# Designing a minibinder against dCTP deaminase

The target was dCTP deaminase: MSIKSDKWIRRMSEEFGMIDPFEPNQIKEADGKRIISYGTSSYGYDIRCANEFKIFTNINSTIVDPKNFDPKNFVTVEDDCCIIPPNSFALARTVEYFRIPRNVLTVCLGKSTYARCGIIVNVTPFEPEWEGYVTLEFSNTTPLPAKIYAGEGVAQVLFFESDEICETSYKDRNGKYMGQTGVTLPKA

The starting minibinder was: GTKEYTFKNMTAEEVYKLYQDTYPEIEHEELGARDGVLLFKAGNKYFFIASPDGNDTIAYRMRLK

Backbone model:
Amino acid sequence: MSIKSDKWIRRMSEEFGMIDPFEPNQIKEADGKRIISYGTSSYGYDIRCANEFKIFTNINSTIVDPKNFDPKNFVTVEDDCCIIPPNSFALARTVEYFRIPRNVLTVCLGKSTYARCGIIVNVTPFEPEWEGYVTLEFSNTTPLPAKIYAGEGVAQVLFFESDEICETSYKDRNGKYMGQTGVTLPKA
Amino acid sequence: GTKEYTFKNMTAEEVYKLYQDTYPEIEHEELGARDGVLLFKAGNKYFFIASPDGNDTIAYRMRLK
């Protein structure tokens, strides 16, 4: 099993649509202003956050139950910066649509820019043959409001090619998040 | 875009009242209050008001979808 480089990431994205839209370079500024970087790196890809956010408000519930989650606990906003309340969280999706080959394992890590501010970026795993936008989960662990910048880098994806193809993929299991086009709430 | 406004020497509750008094014809729907934070909707906007130190208040305005 080997980690794939920028050459492989570019080829798979440009020829087979693995990442769409695809940025073949590392982008560190826009309109003369510094941004949280995104795009292709030596051995990974920095993914972006779209501009739709579901912000947890905890108004309609006394307990968070993953088996009985109330969608009324979210407020949906669409803007260039999401403000997460103290000790709260928000959901978003990637700008990029993904098509993961059957012989590829992905590993995704939140960018340190957010982590060093007490903002945990968790990315729902996208397994072999995953197709869709990917859900992003931002946890504000601080007693202060937290900013999430839409259209900028949030996490890095690493791609590992397996020595042998899996017998059963996410697609074969009819995965519950397959082909999602928006921010998806928890499913049991 | 997301907007940020600073209100010196005002609490979150005072800032919320100021918004209500300034725009009385708009329905303000309070979504909750906790730990120096107040959340509300007004028109097509979502407001997040925080007074972390109890002295000054910051209001963030985002567009509702």
């Amino acid at each position: 099993m080997s980690i794939k480089s920028d050459k492989w990431i570019r080829r798979m994205s440009e020829e087979f649509g693995m990442i769409d839209p695809f940025e073949p370079n590392q982008i560190k500024e826009a309109d003369g202003k510094r941004i949280i970087s995104y795009g292709t790196s030596s051995y990974g890809y920095d993914i972006r956050c779209a501009n739709e956010f579901k912000i947890f408000t905890n108004i309609n519930s006394t307990i968070v139950d993953p088996k009985n989650f109330d969608p009324k606990n979210f407020v949906t906003v669409e803007d260039d910066c999401c403000i997460i309340p103290p000790n709260s969280f928000a959901l978003a999706r990637t700008v990029e649509y993904f098509r993961i080959p059957r012989n590829v394992l992905t590993v995704c890590l939140g960018k340190s820019t957010y982590a060093r501010c007490g903002i945990i970026v968790n990315v729902t795993p996208f397994e072999p043959e995953w197709e869709g936008y990917v859900t992003l989960e931002f946890s504000n662990t601080t007693p202060l409001p937290a900013k999430i910048y839409a259209g900028e880098g949030v996490a890095q994806v690493l791609f590992f090619e397996s020595d042998e193809i899996c017998e059963t993929s996410y697609k074969d299991r009819n995965g519950k998040y397959m082909g999602q086009t928006g921010v998806t709430l928890p499913k049991a | 875009g997301t907007k940020e406004y600073t209100f010196k020497n005002m609490t979150a509750e005072e800032v919320y009242k100021l918004y209500q008094d300034t725009y009385p014809e708009i329905e303000h729907e309070e979504l909750g209050a906790r730990d120096g934070v107040l959340l509300f909707k007004a028109g097509n906007k979502y407001f997040f008001i925080a007074s972390p130190d109890g002295n000054d208040t910051i209001a963030y305005r985002m567009r509702l979808k």

All structures and binding effects described here were predicted by computer, and none was measured.

## The binder's fifth strand and its neighbours

The first mutant combined Arg61Tyr, Met62Tyr, Arg63His and Lys65Arg. It was predicted to bind far more weakly than the starting design. Originally, binder Met62 nestled among the target's Ile55, Val77, Cys82 and Ile83, while Arg63 and Lys65 formed salt bridges with target Glu78 and Glu52, respectively. The mutant could not be placed reliably on the target, and no single replacement could be blamed.

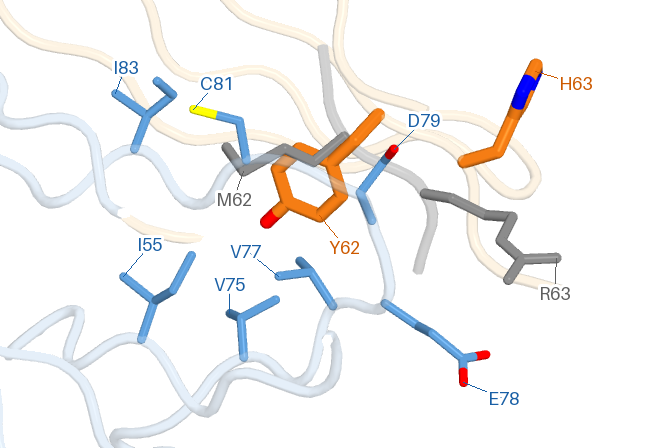
Met62Tyr and Arg63His, laid onto the earlier pose, with old side chains gray, new ones orange, and target residues including Ile55, Val77 and Glu78 blue. The close-ups each come from a single predicted structure, whose polar contacts are dashed; the text follows the consensus of the predictions, so the two can differ.

The binder with Gly32Tyr, Tyr46Phe, Ala50Leu and Met62Trp was predicted to underperform the starting design by a wide margin. Tyr46, on the binder's fourth strand, had shared target Ile55 and Val77 with Met62. Tryptophan may have overfilled that hydrophobic patch, but with several replacements and no dependable structure, this was only a guess.

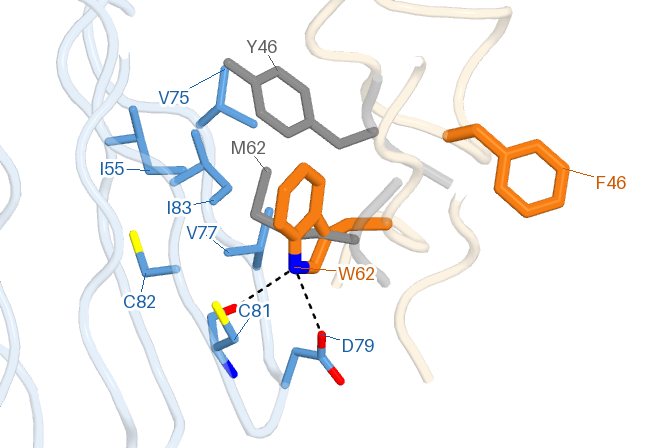
Met62Trp and Tyr46Phe beside target Ile55, Val75, Val77 and Ile83.

The Tyr60Ile and Arg63Glu mutant's affinity was estimated to be much lower than the starting design's. Binder Tyr60 had rested against target Ile83, and Arg63 had bonded to target Glu78 and Asp79. The new binding position was uncertain, though a glutamate beside those acidic residues would plausibly be repelled.

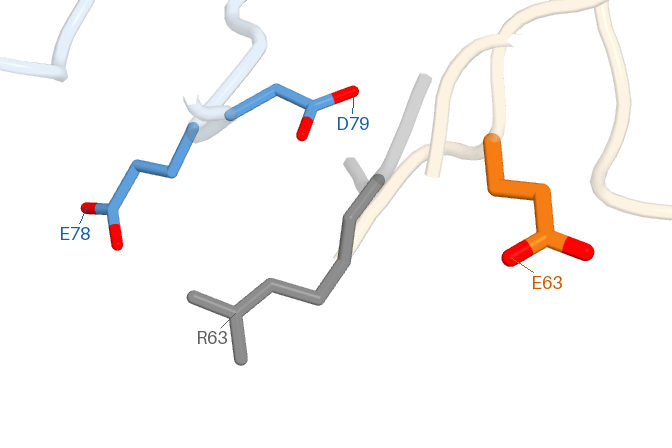
Arg63Glu beside target Glu78 and Asp79.

With Gly32Met in the binder's second strand, predicted binding went down. Glycine had only grazed target Ile59, whereas methionine reached target Thr57. Elsewhere, binder Arg63 lost its salt bridge and side-chain hydrogen bond to target Glu78, so the added bulk may have shifted how the binder sat.

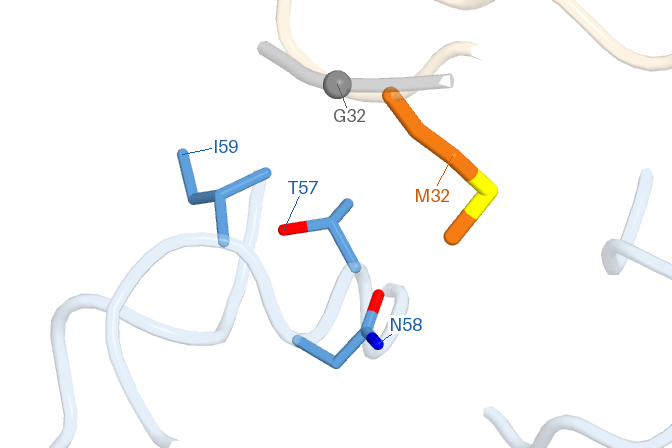
Gly32Met beside target Thr57, Asn58 and Ile59.

## The binder's tail and the face of its sheet

Modelling suggested that Lys65His, at the end of the binder's tail, left the interface about as strong as before. Histidine gave up the salt bridge with target Glu52 but stayed against that residue, kept the backbone hydrogen bond to Thr76, touched Val77 and hydrogen-bonded to Glu78. Binder Thr2 lost its side-chain bond to target Asp80. Gains and losses apparently cancelled, and the replacement was not kept.

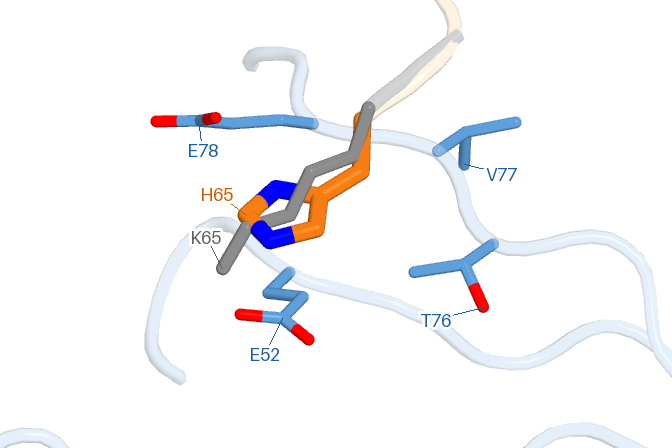
Lys65His among target Glu52, Thr76, Val77 and Glu78.

As far as predicted binding went, Lys65Tyr was detrimental. Tyrosine also held the backbone bond to target Thr76, but it lost touch with Glu52 and, unlike histidine, made no hydrogen bond to Glu78. Binder Arg63's side chain also let go of the Glu78 backbone. This acidic corner seemed to prefer a side chain that engaged one of its glutamates.

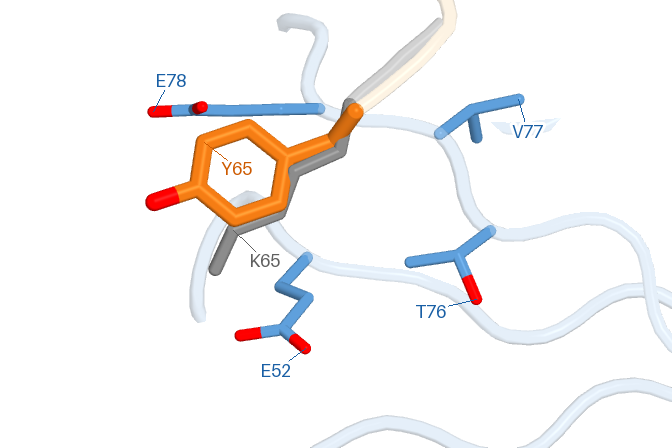
Lys65Tyr among target Glu52, Thr76, Val77 and Glu78.

The next mutant carried Leu31Trp, Leu39Tyr, Tyr46Glu and Arg63Val. It was computed to bind far more weakly than the starting design, still the best design so far. The binder's two leucines had leaned on target Ile59 and Thr57. No trustworthy complex emerged, but large rings may have crowded that loop, and Glu46 would have brought a charge to the hydrophobic surface that Tyr46 had covered.

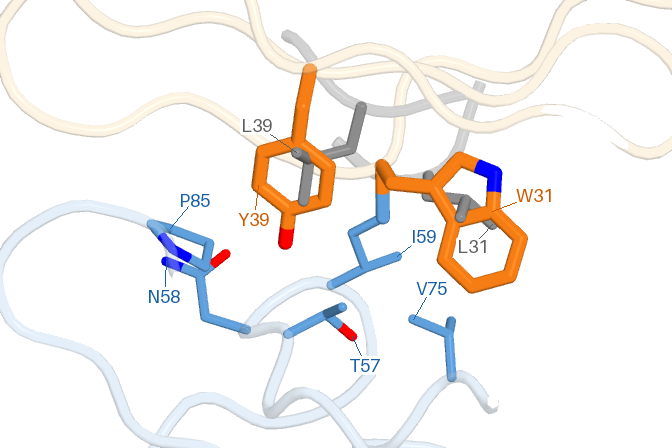
Leu31Trp and Leu39Tyr near target Thr57, Asn58 and Ile59.

The binder with Met62Ala and Arg63Ala was expected to underperform the best design so far. Its placement was unresolved. Alanine is probably too short to fill methionine's space between target Ile55 and Ile83, and it cannot form arginine's salt bridge with target Glu78. Either loss could have mattered.

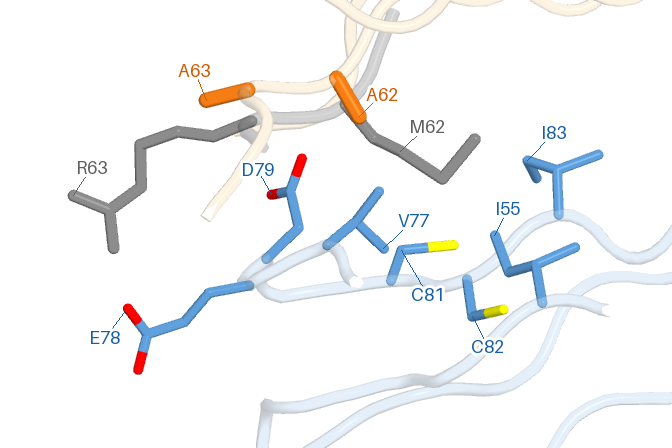
Met62Ala and Arg63Ala facing target Ile55, Val77, Glu78 and Ile83.

The affinity of the Arg61Pro and Arg63Gln mutant was estimated to be lower than that of the best design so far. Proline, like the arginine before it, only brushed target Asp79, although it lacks the backbone NH that helps strands pair. Gln63 kept the backbone bonds to target Glu78 and Asp79 but lost arginine's side-chain interactions. Binder Glu4's salt bridge with target Lys147 also disappeared, as did Thr2's side-chain bond to target Asp80.

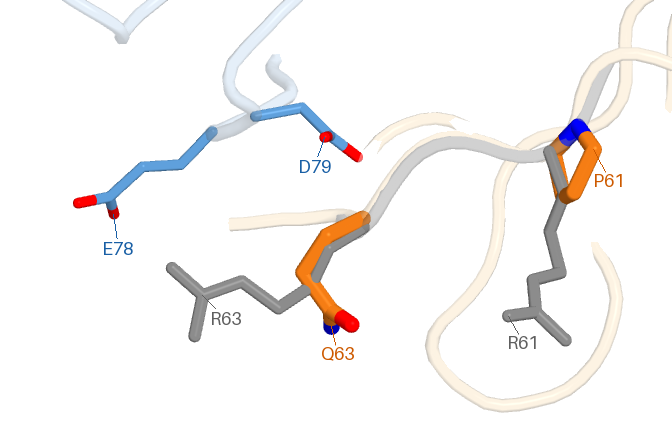
Arg63Gln and Arg61Pro beside target Glu78 and Asp79.

When Met62Phe was made alone, predicted binding fell. The mutant had no well-defined position on the target, but this time the loss belonged to a single replacement. Both side chains are hydrophobic, which suggested that shape mattered: flexible methionine could bend among target Ile55, Val77, Cys82 and Ile83 where a rigid ring might not fit.

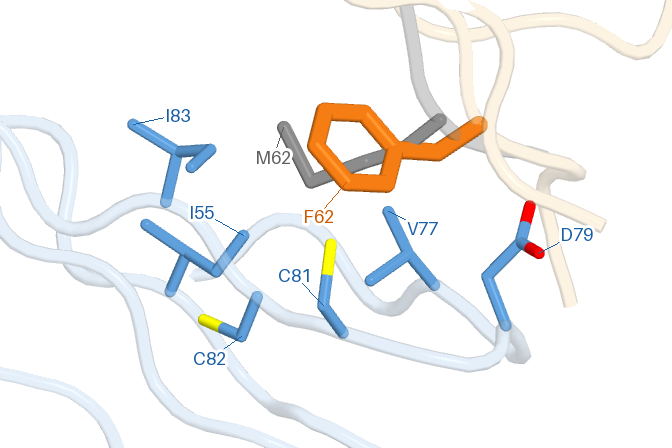
Met62Phe facing target Ile55, Val77, Cys82 and Ile83.

## Around the target's prolines

According to the model, Phe48Tyr on the binder's fourth strand strengthened the interface, making this mutant the best design so far. Both rings lay against target Ile83, Pro85, Pro86 and Pro145. The new hydroxyl made no hydrogen bond to the target, and binder Arg63 lost its salt bridge, so the contacts did not explain the gain.

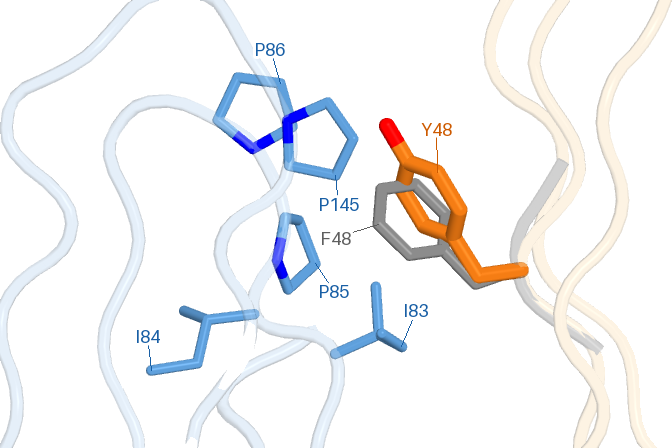
Phe48Tyr beside target Ile83, Pro85, Pro86 and Pro145.

For predicted binding, adding Ala50Trp and Ile58Thr was about neutral, and the pair was set aside. Tryptophan reached target Pro86 and Pro145, where alanine had made no lasting contact, while binder position 58 had no steady partner either way. However, binder Tyr48 lost target Pro86 and Lys41 lost target Val75, so contact seemed to have been mostly redistributed.

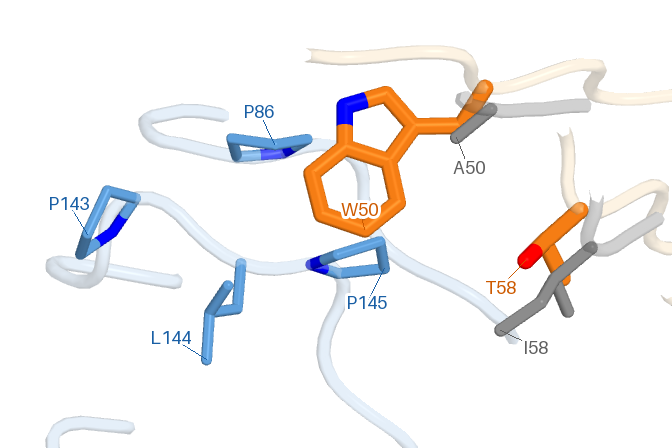
Ala50Trp and Ile58Thr with target Pro86, Pro143, Leu144 and Pro145.

Ala33Val and Tyr48Gln were evaluated together. This binder was predicted to bind more strongly than the best design so far, and both replacements were carried forward. Gln48 covered less of the proline patch than tyrosine, staying against target Pro85, but it hydrogen-bonded to the backbone of Ile83. Even among hydrophobic side chains, exposed backbone can offer an amide a partner. Binder position 33 had no steady target contact before or after, though neighbouring Arg34 settled against target Thr57 and Asn58.

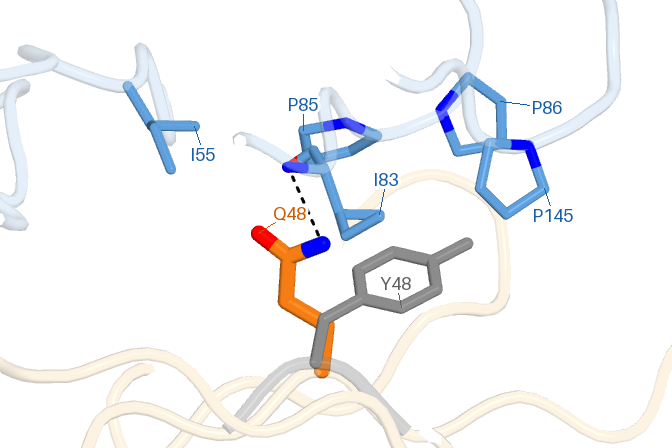
Tyr48Gln beside target Ile83, Pro85 and Pro86.

The binder with Gln48Tyr, retaining Val33, fell short of the best design so far in the predictions. The ring regained its spread over the target's prolines but lost the hydrogen bond to Ile83. This reversal isolated position 48 and suggested that, with Val33 present, the backbone bond was worth more than the broader packing. Gln48 stayed.

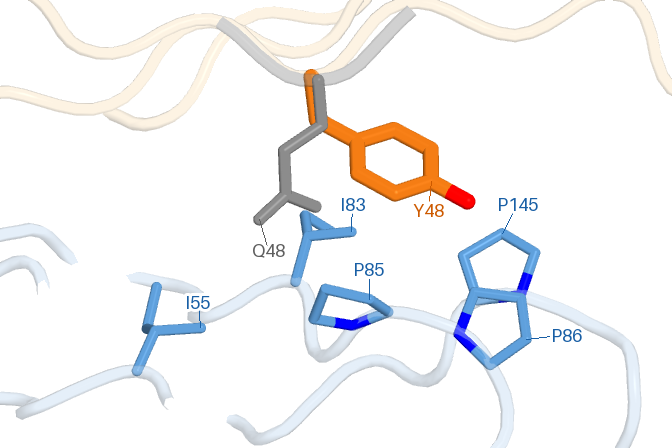
Gln48Tyr beside target Ile83, Pro85, Pro86 and Pro145.

With Arg34Gln, Gly36Asn, Ala50Trp and Ile58Thr, estimated affinity was higher than that of the best design so far, and all four were kept. Binder Arg34 had hydrogen-bonded to target Asn58 and the backbones of Pro86 and Asn87, whereas the shorter Gln34 bonded to the Asn58 backbone and to Ser88. Trp50 lay against target Leu144 and Pro145, and Gln48 gained packing against target Ile83. Binder Asn36 and Thr58 made no steady target contact.

Ala50Trp and Ile58Thr had been neutral alongside Tyr48. The gain could therefore have come from the other two replacements, or from tryptophan fitting better beside the slimmer Gln48.

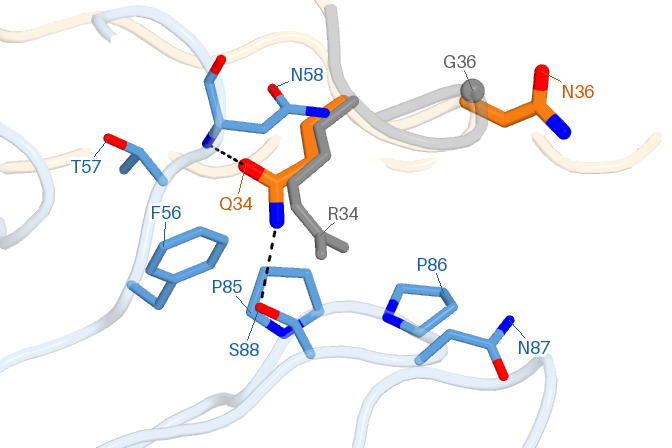
Arg34Gln and Gly36Asn near target Thr57, Asn58, Pro86, Asn87 and Ser88.

## The binder's termini and the strands between them

When Gln48Glu, Tyr60Val, Arg63Trp and Leu64Tyr were made in this binder, predicted binding dropped sharply. No reliable arrangement was found, leaving only the old contacts as clues. Charged glutamate could not donate Gln48's hydrogen bond to the target backbone, and valine would probably cover less of target Ile83 and Pro145 than Tyr60 had. The new rings might also have disturbed the binder's backbone pairing with target Glu78.

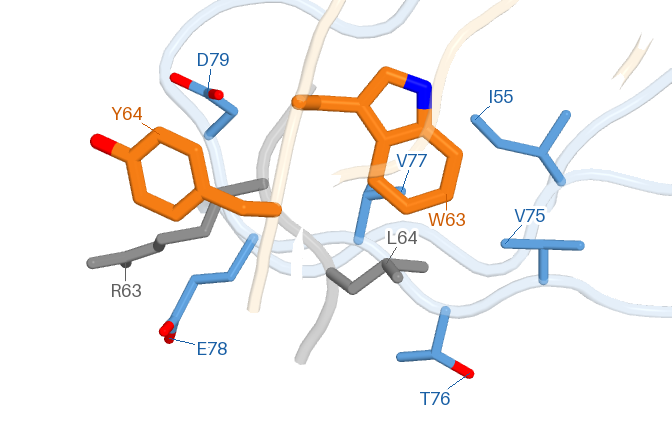
Leu64Tyr and Arg63Trp, laid onto the earlier pose, beside target Val75, Thr76, Val77, Glu78 and Asp79.

The model indicated that Thr2Trp, Gln34Tyr, Asp35Trp and Leu64Ser weakened the interface relative to the best design so far. Trp2 rested on target Cys81 and Lys147 but gave up threonine's hydrogen bonds to Asp80 and Cys81, and binder Glu4 lost its salt bridge with Lys147. Tyr34 exchanged glutamine's bonds for a hydrogen bond to the target's Pro86 backbone. New contact between Trp35 and target Asn87, and backbone bonds from binder Leu31 to target Asn58 and Ile59, apparently did not compensate.

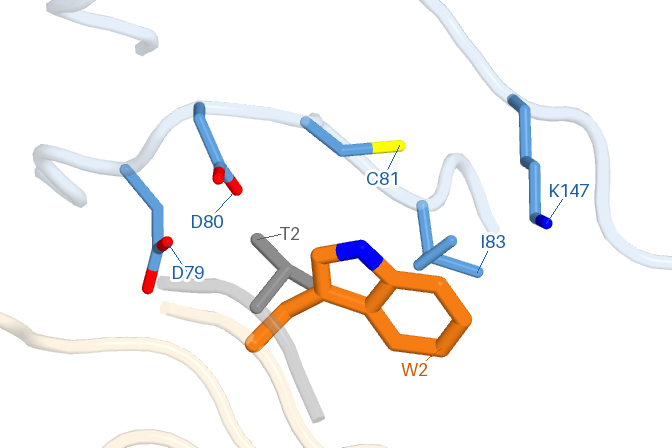
Thr2Trp among target Asp79, Asp80, Cys81, Ile83 and Lys147.

In terms of predicted binding, the combination of Gly1Glu, Tyr46Met, Trp50Met and Met62Glu was strongly detrimental, and it was not kept. Glu1 gained a backbone bond to target Asp79 but put a negative charge near Asp80. Glu62 hydrogen-bonded to the target's Ile83 backbone, yet sat among hydrophobic residues, where shedding water is costly for an acid. Met46 lost target Ile55, and Met50 lost target Leu144. Any of these could have contributed.

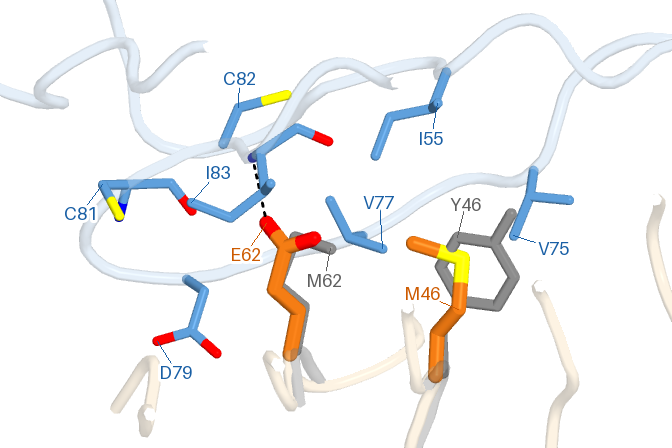
Met62Glu and Tyr46Met facing target Ile55, Val75, Val77, Cys82 and Ile83.

## The whole interface

The best design overall carried Ala33Val, Arg34Gln, Gly36Asn, Phe48Gln, Ala50Trp and Ile58Thr. It was predicted to bind far better than the starting design, with a confidently modelled interface.

Its sequence was: GTKEYTFKNMTAEEVYKLYQDTYPEIEHEELGVQDNVLLFKAGNKYFQIWSPDGNDTTAYRMRLK

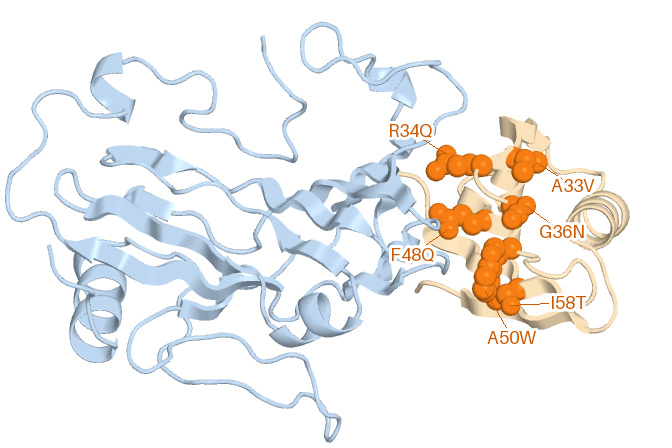
The final complex, with the target pale blue, the binder pale orange, and side chains that differ from the start as orange spheres.

The predictions favored a binder that covered the target's hydrophobic patch around Ile55, Val77 and Ile83, here with Tyr46, Tyr60 and a flexible Met62. Every mutant that replaced Met62 fared worse, although only phenylalanine was tested alone. Beside that patch, binder positions 63 and 65 paired their backbones with target Glu78 and Thr76. Lysine or histidine suited position 65 better than tyrosine, and arginine remained the safest choice at 63, though it was only ever replaced in combination.

Near the target's prolines, the predictions favored a hydrogen-bond donor at binder position 48, where glutamine reached the Ile83 backbone. They also favored a group of replacements that included a polar Gln34 by target Asn58 and Ser88 and a broad Trp50 over Leu144 and Pro145. At the rim, the binder's small, polar Thr2 bonded to target Asp79, Asp80 and Cys81, and Glu4 paired with target Lys147.

The changes to avoid were a rigid ring at binder position 62 and methionine in place of Gly32. Less certainly, because they came with other replacements, the predictions also argued against acidic side chains on the hydrophobic patch or beside the target's Glu78, Asp79 and Asp80.